The target was methionine aminopeptidase from Saccharolobus solfataricus.

Target sequence: MTEDELNKLLLAGKIAAKARDEVSLDVKASAKVLDICEEVESIIIENKAFPSFPCNISINSEAAHYSPTINDEKRIPEGAVVKLDLGAHIDGFISDTAITISLDSRYQRLLDASKTALEAAITNFKAGLSIGEIGRVIEKVIRAQGYKPIRNLGGHLIRRYELHAGVFIPNVYERGLGVIQSDSVYAIEPFATDGGGEVVEGKSITIYSLKNPNIKGLSSRENELIDFIYTRFNYLPFSERWLKEFSTNVDELRNNIKNLVKKGALRGYPILIEIKKGVVSQFEHTVIVKGDSIIVSTKSL

Starting nanobody, numbered sequentially along the chain: QVQLVESGGGVVQPGRSLRLSCAASGFTFSFYDMGWYRQAPGKQRELVASISSSGGSTNYADSVKGRFTISRDNSKNTMYLQMNSLKPEDTAVYYCAAGRYYEWGLSYDYWGQGTQVTVSS

Here is the predicted structure of the unmutated complex.
């Protein structure tokens, strides 16, 4: 990891932390989810970075993968438990962070479970440690508070322009996942729930990424859209909200996206929902492992 | 070492049934979502059916709905695919896959070597 690469990772982290901390104050009952996520994304762009993925805003039993659509009218309900998940990148050097805000004081202990699990995981995080031991730490903290970790969702290795680079950071103890590597970047994201501890796919798909740009049999317009996506986002996830420059006809745009997913050129990311509809809490930081040192790039300033 | 081993394939006449099994070892089976994929000659690999880590949620491709049933037994580390009313179009190599949700999608990290199913008169 060069000094230049490290500086980009650190700056992307500061920008993401700024957006997270500023916009979390606007998470209130009746606020439009679109306004919140556009504010996150605007702060990132105004600070000379790009969103590494569409701002996620997941409510109650929704664990992940909802981003507002074009003209989205969804509003935050009274008493909601809201996960705000966002990231920034500079030249593909990524930050990824999340916070949970509860508008219902009865869920504070659930929030504390995932937050304390994140803090404990970071305290134990070091090169050469078994990755499964991080899962043990997270699991122990969450279960001690009377909640369940989500076992089929977790954190990940990050590489340049790769949000998920093939290594899973679990929320439960598991053997055989290898060891934490030096000169590496990880997202650590404990998920706690009062439900069953498992996510399943819902029906809504609002987030996409490029999967295979070389699919044959595409229309000229479909190929133009693939080129636009690759040029702007590389293989990073994107929202339809970021494609308005390509097409102002929303129905045409959505049909093109749908066809490209069906043909295998794009991947869709369905919303993830807790299987028993339990409430979900998430906290997340990006951690840089450099030599024997750990740097939390997304820590509050 | 992780292994997924498919069995139960074969040659059958149209309208008959087969039951595929996938035996898993080397990982904590109950933590993983499971899927059956198939690939016919000259075609892309496609999802046939998937099942959540607990078995509480299932999904099917439109082409197999009502004919195929996915199930799992976490105590035996085994997933199954019951294939009824088989058609020549079901002819393919069938693959078992295991995966989990990373923040950015379900990733099938482990794949079996596949078992051939041939439906012909």
């Amino acid at each position: 990891m060069t000094e230049d690469e490290l500086n980009k990772l650190l700056l992307a982290g500061k920008i993401a932390a700024k957006a997270r901390d500023e916009v979390s104050l606007d998470v209130k009952a009746s606020a439009k989810v679109l306004d919140i996520c556009e504010e996150v994304e605007s702060i990132i762009i105004e600070n000379k970075a790009f969103p590494s993925f569409p701002c996620n805003i997941s409510i109650n039993s929704e664990a992940a993968h909802y981003s507002p659509t074009i003209n989205d009218e969804k509003r935050i309900p009274e008493g909601a438990v809201v996960k705000l998940d966002l990231g920034a990148h500079i030249d593909g050097f990524i930050s990824d962070t999340a916070i949970t805000i509860s508008l219902d004081s009865r869920y504070q202990r659930l929030l504390d479970a995932s937050k304390t699990a994140l803090e404990a995981a970071i305290t134990n995080f070091k090169a050469g440690l078994s990755i499964g031991e991080i899962g043990r730490v997270i699991e122990k903290v969450i279960r001690a508070q009377g909640y369940k970790p989500i076992r089929n969702l977790g954190g990940h290795l990050i590489r340049r322009y790769e949000l998920h680079a093939g290594v899973f950071i679990p929320n439960v103890y598991e053997r055989g996942l290898g060891v934490i590597q030096s000169d590496s970047v990880y997202a650590i994201e404990p998920f706690a729930t009062d439900g069953g501890g498992e996510v399943v796919e819902g029906k809504s798909i609002t987030i996409y990424s490029l999967k295979n740009p070389n699919i044959k049999g595409l229309s000229s317009r479909e190929n133009e859209l693939i080129d636009f996506i690759y040029t702007r986002f590389n293989y990073l996830p994107f929202s339809e909200r970021w494609l308005k420059e390509f097409s102002t006809n929303v129905d045409e745009l959505r049909n093109n996206i749908k066809n490209l997913v069906k043909k295998g050129a794009l991947r869709g990311y369905p919303i993830l929902i807790e299987i028993k509809k339990g409430v979900v809490s998430q906290f997340e930081h990006t951690v840089i492992v450099k030599g024997d040192s750990i740097i939390v790039s997304t820590k509050s300033l | 070492q992780v292994q997924l081993v498919e069995s139960g394939g074969g040659v059958v006449q149209p309208g008959r049934s087969l039951r595929l099994s996938c035996a898993a070892s080397g990982f904590t089976f109950s933590f993983y979502d499971m899927g059956w994929y198939r690939q016919a000659p000259g075609k892309q690999r496609e999802l046939v059916a998937s099942i959540s880590s607990s078995g509480g949620s299932t999904n099917y491709a439109d082409s197999v709905k009502g004919r195929f049933t996915i199930s799992r037994d976490n105590s035996k580390n085994t997933m199954y695919l019951q294939m009824n009313s088989l058609k020549p179009e079901d002819t393919a190599v069938y693959y078992c896959a295991a995966g989990r949700y990373y923040e950015w999608g379900l990733s099938y990290d482990y794949w079996g070597q596949g078992t051939q199913v041939t439906v012909s008169s």

Nothing was measured in the laboratory: all structures were predicted, and each effect was judged from the computed interface.

## Mutant 1: F31Y+S107Q

The starting nanobody served as the first template for mutation. Its F31, in CDR1, lay against target R151, V172 and E174, while S107, in CDR3, only grazed target H164. Predicted binding was unchanged by F31Y+S107Q, and the template was kept. Y31 retained R151 and V172 but lost E174, and Q107 settled against H164. The loss and gain may have cancelled, or both may have been unimportant.

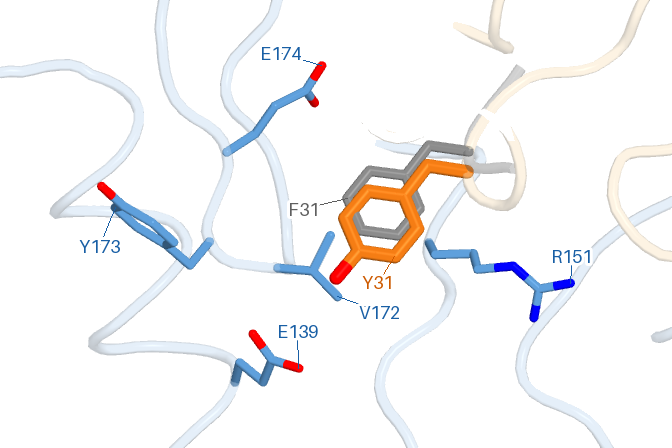
F31Y is shown with the old side chain in gray, the new one in orange and target residues, including R151, V172 and E174, in blue. These views use one predicted model apiece and draw its polar contacts as dashes; the text goes by what most predictions agree on, which may be fewer bonds.

## Mutant 2: F31Y+N59Y

F31Y was next paired with a mutation of N59, a CDR2 residue with no lasting contact with the target. The pair was predicted to be harmless but was not adopted. Y31 again touched target R151 and V172, and Y59 found no stable partner, so its added ring probably had little to contribute.

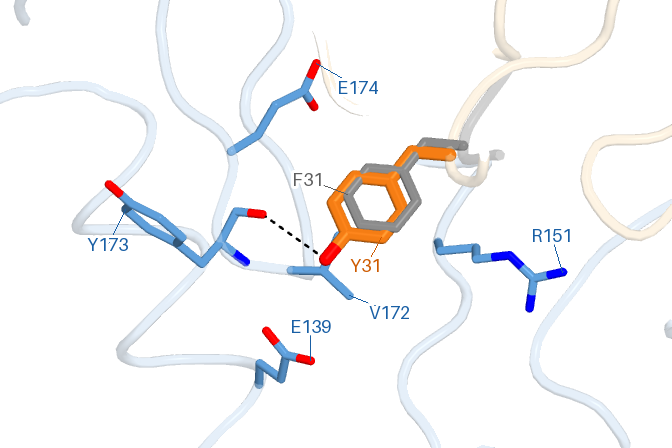
F31Y is shown beside target E139, R151, V172, Y173 and E174.

## Mutant 3: F31Y+S57T

Here F31Y accompanied a mutation of S57, which rested on target V200 from CDR2. The modelled interface deteriorated, and the mutant was discarded. T57 still touched V200, and the backbones of binder S53 and W104 gained hydrogen bonds to target E198 and H164, respectively. The earlier tolerance of F31Y cast suspicion on the branched threonine, but the contacts did not explain the decline.

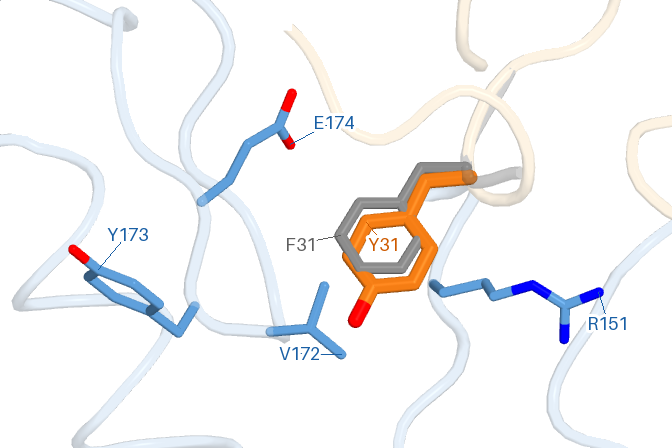
F31Y appears with target R151, V172, Y173 and E174.

## Mutant 4: F31Y+W104Y

This mutant combined F31Y with a smaller ring in place of CDR3 residue W104, which occupied a largely hydrophobic pocket of target F53, H65, L163, I207, P237 and Y269. Predicted binding improved slightly, and both mutations entered the template.

Y104 kept those neighbours, reached target H164 and formed a hydrogen bond to target N56. Elsewhere, the backbone of binder S53 gained a bond to target E198, while that of binder E103 lost one to target G154. A hydroxyl-bearing ring plausibly suited a nonpolar pocket with a polar edge, although neither mutation was tested alone.

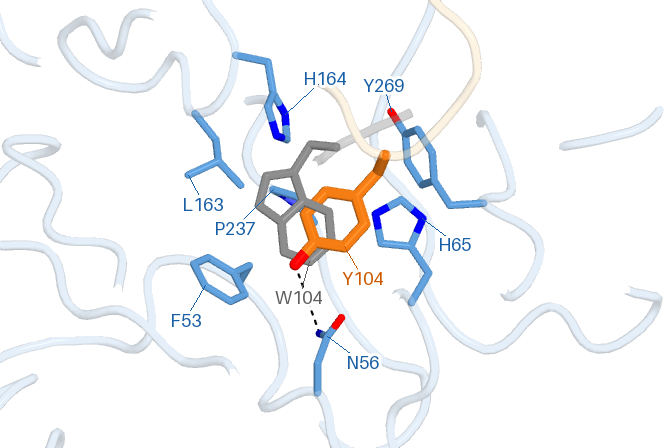
W104Y is shown among target F53, N56, H65, L163, H164, P237 and Y269.

## Mutant 5: Y104W+L106P

Tryptophan was restored in place of Y104, the partner of target N56, and proline replaced CDR3 residue L106, which brushed target E201. The modelled interface held level, so the template stood. W104 touched N56 without a hydrogen bond, P106 skimmed target H164 and R267, and binder Y101 lost contact with target L153. The hydrogen bond to N56 thus appeared dispensable.

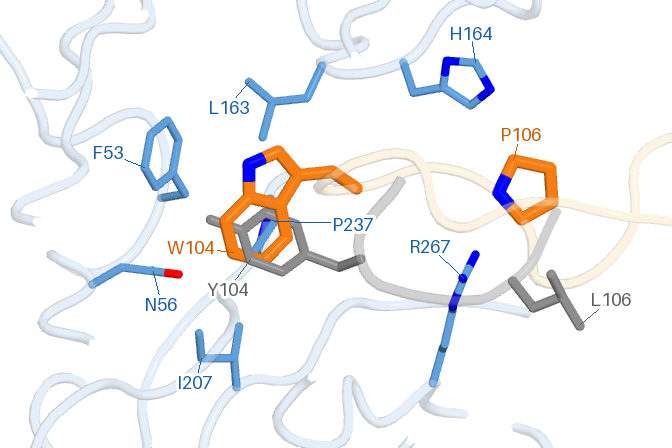
Y104W+L106P is shown with target residues including F53, N56, H164 and R267.

## Mutant 6: S30T+Y104W

The same pocket reversion was joined to a mutation of CDR1 residue S30, whose backbone was hydrogen-bonded to target R151. Predicted binding was unchanged, as was the template. T30 preserved that bond, as might be expected of a main-chain interaction. W104 lost the hydrogen bond to target N56 but made one from its backbone to target H164, perhaps in compensation.

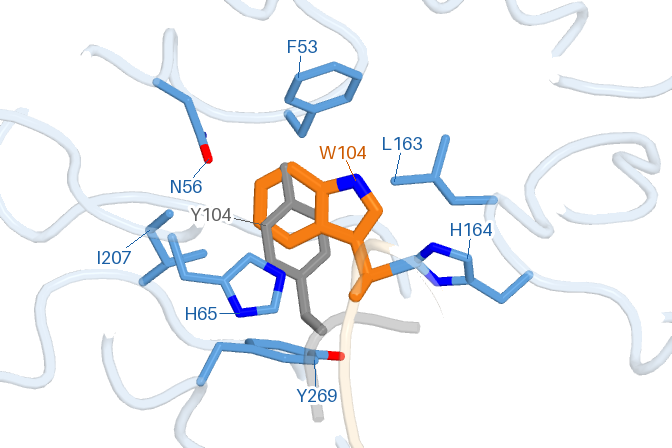
Y104W is shown near target F53, N56, H65 and H164.

## Mutant 7: G56Y+Y104W

G56, in CDR2, lay at the limit of contact with target I275 and was mutated alongside the pocket residue Y104. This combination was predicted to be harmful and was dropped. Y56 packed against I275, while W104 lost the bond to target N56 and the contact with target H164. Glycine permits backbone conformations unfavorable to other residues, so its removal may have cost more than the new packing repaid.

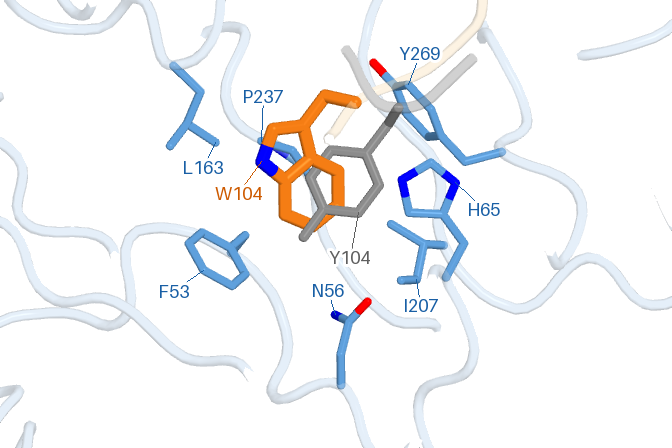
Y104W appears among target F53, N56, H65, L163, I207, P237 and Y269.

## Mutant 8: S52T+Y104W

Y104W was then tried with a mutation of S52, a CDR2 residue in marginal contact with target E198, V200 and I275. Predicted binding was reduced, leaving the template in place. T52 formed a hydrogen bond to E198 and binder E103 regained its backbone bond to target G154, but W104 lost target N56 and H164. The added bonds may have been offset by those losses or by a poor fit of threonine's methyl group.

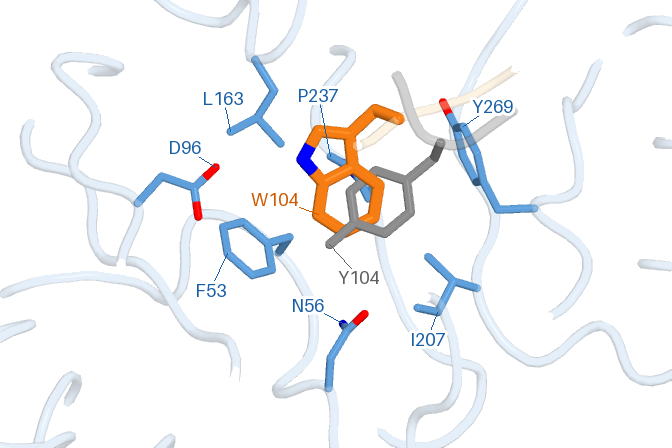
Y104W is drawn with target residues including F53, N56, D96 and Y269.

## Mutant 9: Y104W+L106V

Valine shortened L106, which had lightly touched target E201, while tryptophan again replaced Y104 in the pocket. The modelled interface deteriorated, and neither mutation was retained. V106 had no persistent contact, and binder R100 lost its hydrogen bond to the backbone of target R151. W104 lost target N56 but gained backbone bonds to target H164 and Y269. These mixed changes offered no clear cause.

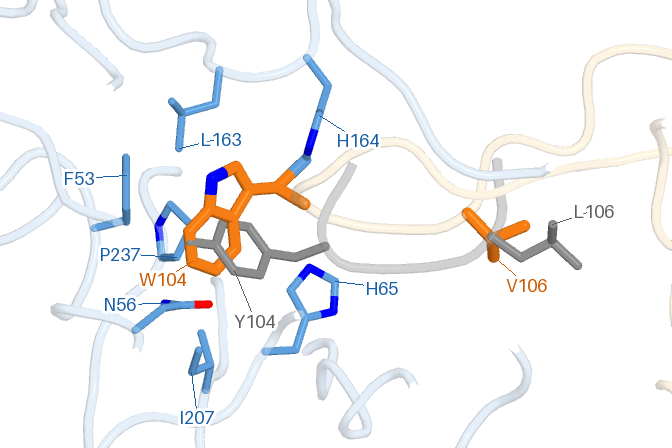
Y104W+L106V is shown near target F53, H65, L163 and H164.

## Mutant 10: S57R+Y104W

Arginine replaced S57, the neighbour of target V200, together with the pocket reversion. The modelled interface improved slightly, making this mutant the template. R57 still lay on V200, W104 kept the pocket contacts apart from the bond to target N56, and binder E103 recovered its backbone bond to target G154. A positive charge might have suited the nearby target E198 and E201, but no salt bridge appeared, and the source of the small gain remained uncertain.

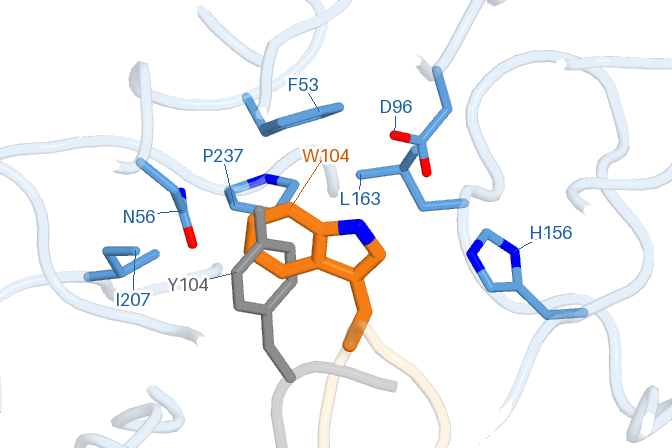
Y104W appears with target residues including F53, D96, H156 and L163.

## Mutant 11: E103G+W104F+S107Y

Three CDR3 residues were mutated together. E103 was hydrogen-bonded to target H65, G154 and H156 and lay close to target D85, D96, E189 and E284. W104 filled the hydrophobic pocket, and S107 had no consistent partner. Predicted binding was greatly improved, and all three mutations passed into the template.

G103 kept only the backbone bond to H65. F104 retained most of the pocket contacts, touched target N56 and added its own backbone bond to H65. Y107 lay against target H164 and R267, and binder Y102 gained contact with target H156. Removing a carboxylate from an acidic cluster probably relieved repulsion, which could outweigh the lost hydrogen bonds. The new aromatic packing may also have helped, and the contributions could not be separated.

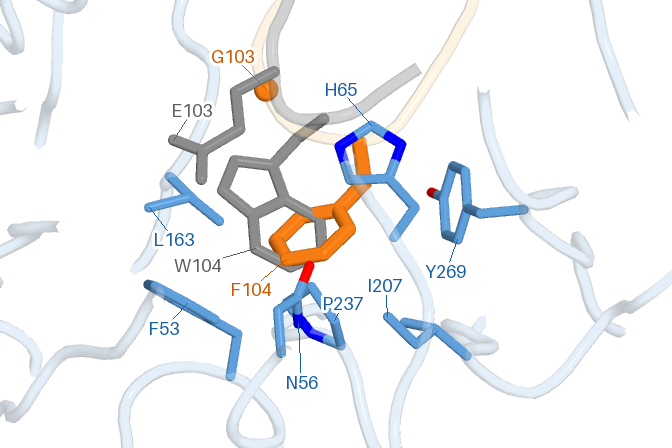
E103G+W104F is shown with target F53, N56, H65, L163, I207, P237 and Y269.

## Mutant 12: Y102H+F104M

In CDR3, Y102 lay against target H156, H164, G166, V167 and F168, with hydrogen bonds to H164 and the G166 backbone, while F104 occupied the pocket. Replacing them with histidine and methionine was predicted to be harmless, and the template was retained.

H102 kept G166 and F168 and bonded to H164 through its backbone. M104 lost target N56 and L163 but gained H164, and binder S52 and G103 acquired bonds to target E198 and G154, respectively. A flexible hydrophobic chain apparently could stand in for the ring at 104.

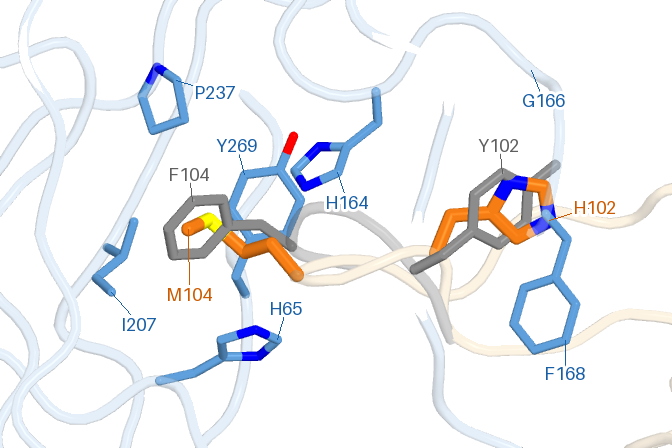
Y102H+F104M is shown beside target H65, H164, G166, F168, I207, P237 and Y269.

## Mutant 13: R57S+Y102H+G105D

Y102H was repeated with mutations of R57, which now touched target V200 and bonded to the target E201 backbone, and G105, which grazed target H65, R267 and Y269. Predicted binding was unchanged, and the template stayed.

S57 kept V200, and H102 preserved much of the tyrosine's packing. D105 formed a salt bridge with R267 and touched target H164 and Y269. However, binder G103 and L106 lost their backbone bonds to H65 and R267, and F104 lost target I207. The salt bridge may therefore have displaced about as much as it added.

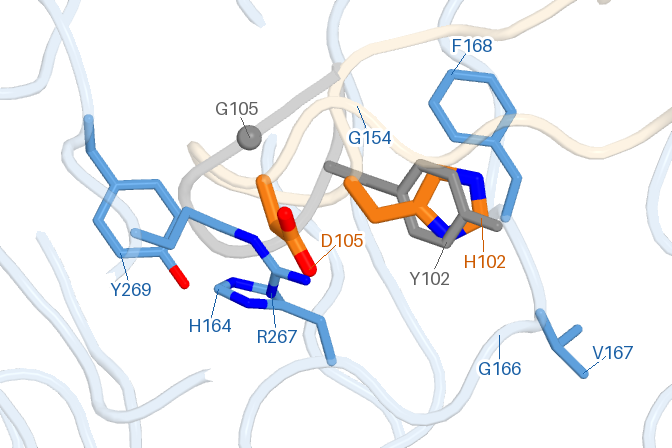
Y102H+G105D appears with target residues including H164, F168, R267 and Y269.

## Mutant 14: S53Y

S53, in CDR2, was hydrogen-bonded through its side chain to target R151 and E198, and through its backbone to E198. Tyrosine here was predicted to be very harmful and was rejected. The nanobody could no longer be placed reliably on the target, so no new contacts could be assigned. Most likely, the large ring could not fit where serine's hydroxyl had bridged the charged side chains.

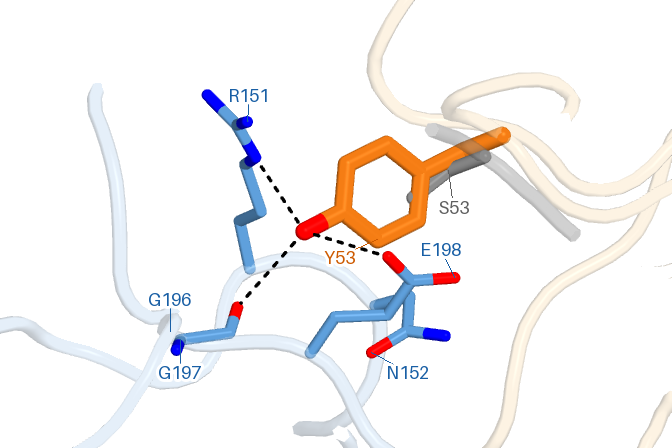
S53Y is shown near target R151, N152, G196, G197 and E198.

## Mutant 15: R57S

R57, which contacted target V200 and the target E201 backbone, was returned to serine on its own. The modelled interface neither improved nor deteriorated, and the template kept arginine. S57 still rested on V200, although the E201 bond disappeared, as did the backbone bond from binder F104 to target H65. Arginine's length and charge seemed to matter little in this background.

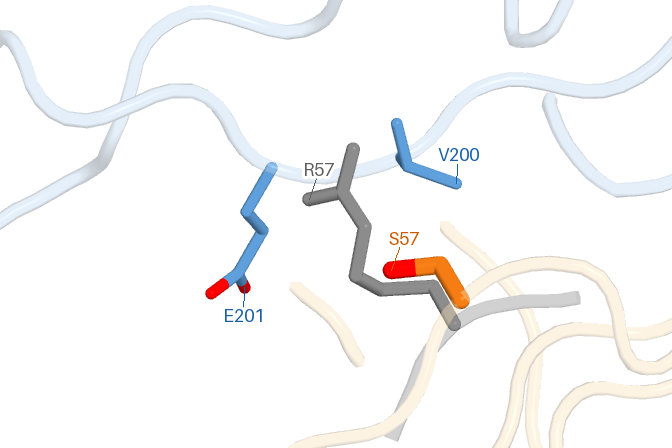
R57S is shown beside target V200 and E201.

## The resulting design

Mutant 11 was the best overall, carrying F31Y+S57R+E103G+W104F+S107Y relative to the starting nanobody. Its interface was modelled with confidence, and its predicted binding was greatly improved over the start.

Final sequence: QVQLVESGGGVVQPGRSLRLSCAASGFTFSYYDMGWYRQAPGKQRELVASISSSGGRTNYADSVKGRFTISRDNSKNTMYLQMNSLKPEDTAVYYCAAGRYYGFGLYYDYWGQGTQVTVSS

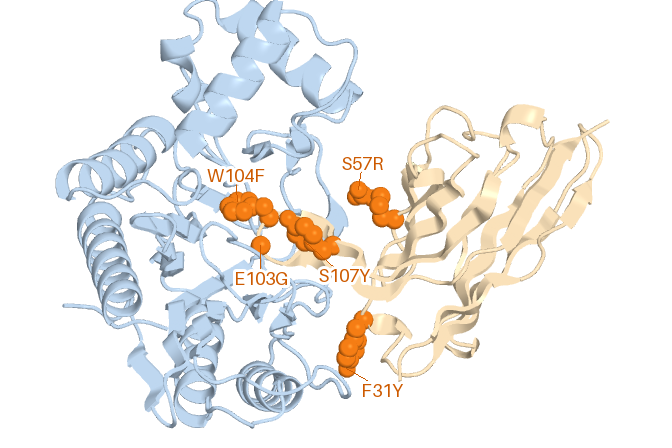
The final complex is shown with the target in pale blue, the binder in pale orange and side chains that differ from the start as orange spheres.

The predictions favored an interface carried mainly by CDR3. Binder R100 formed a salt bridge with target E174, and Y101 paired its backbone with target N152 and G154, although neither was varied. The large gain came jointly from glycine at 103 beside the target's acidic cluster, phenylalanine at 104 in the hydrophobic pocket, and tyrosine at 107 against target H164 and R267. Position 104 accepted several bulky, largely nonpolar side chains, and 102 accepted histidine as well as tyrosine in the combinations tried.

Outside CDR3, binder Y32, D33 and S54 supplied hydrogen bonds to target E174, N152 and E198, respectively, and the predictions favored keeping the small, polar S53 between target R151 and E198. Either phenylalanine or tyrosine served at 31, and either serine or arginine at 57. The clearest thing to avoid was a bulky residue at 53, followed, by inference, by a negative charge at 103. S52T, G56Y, S57T and L106V also warranted caution, although each reduced predicted binding only as part of a pair and was never tested alone.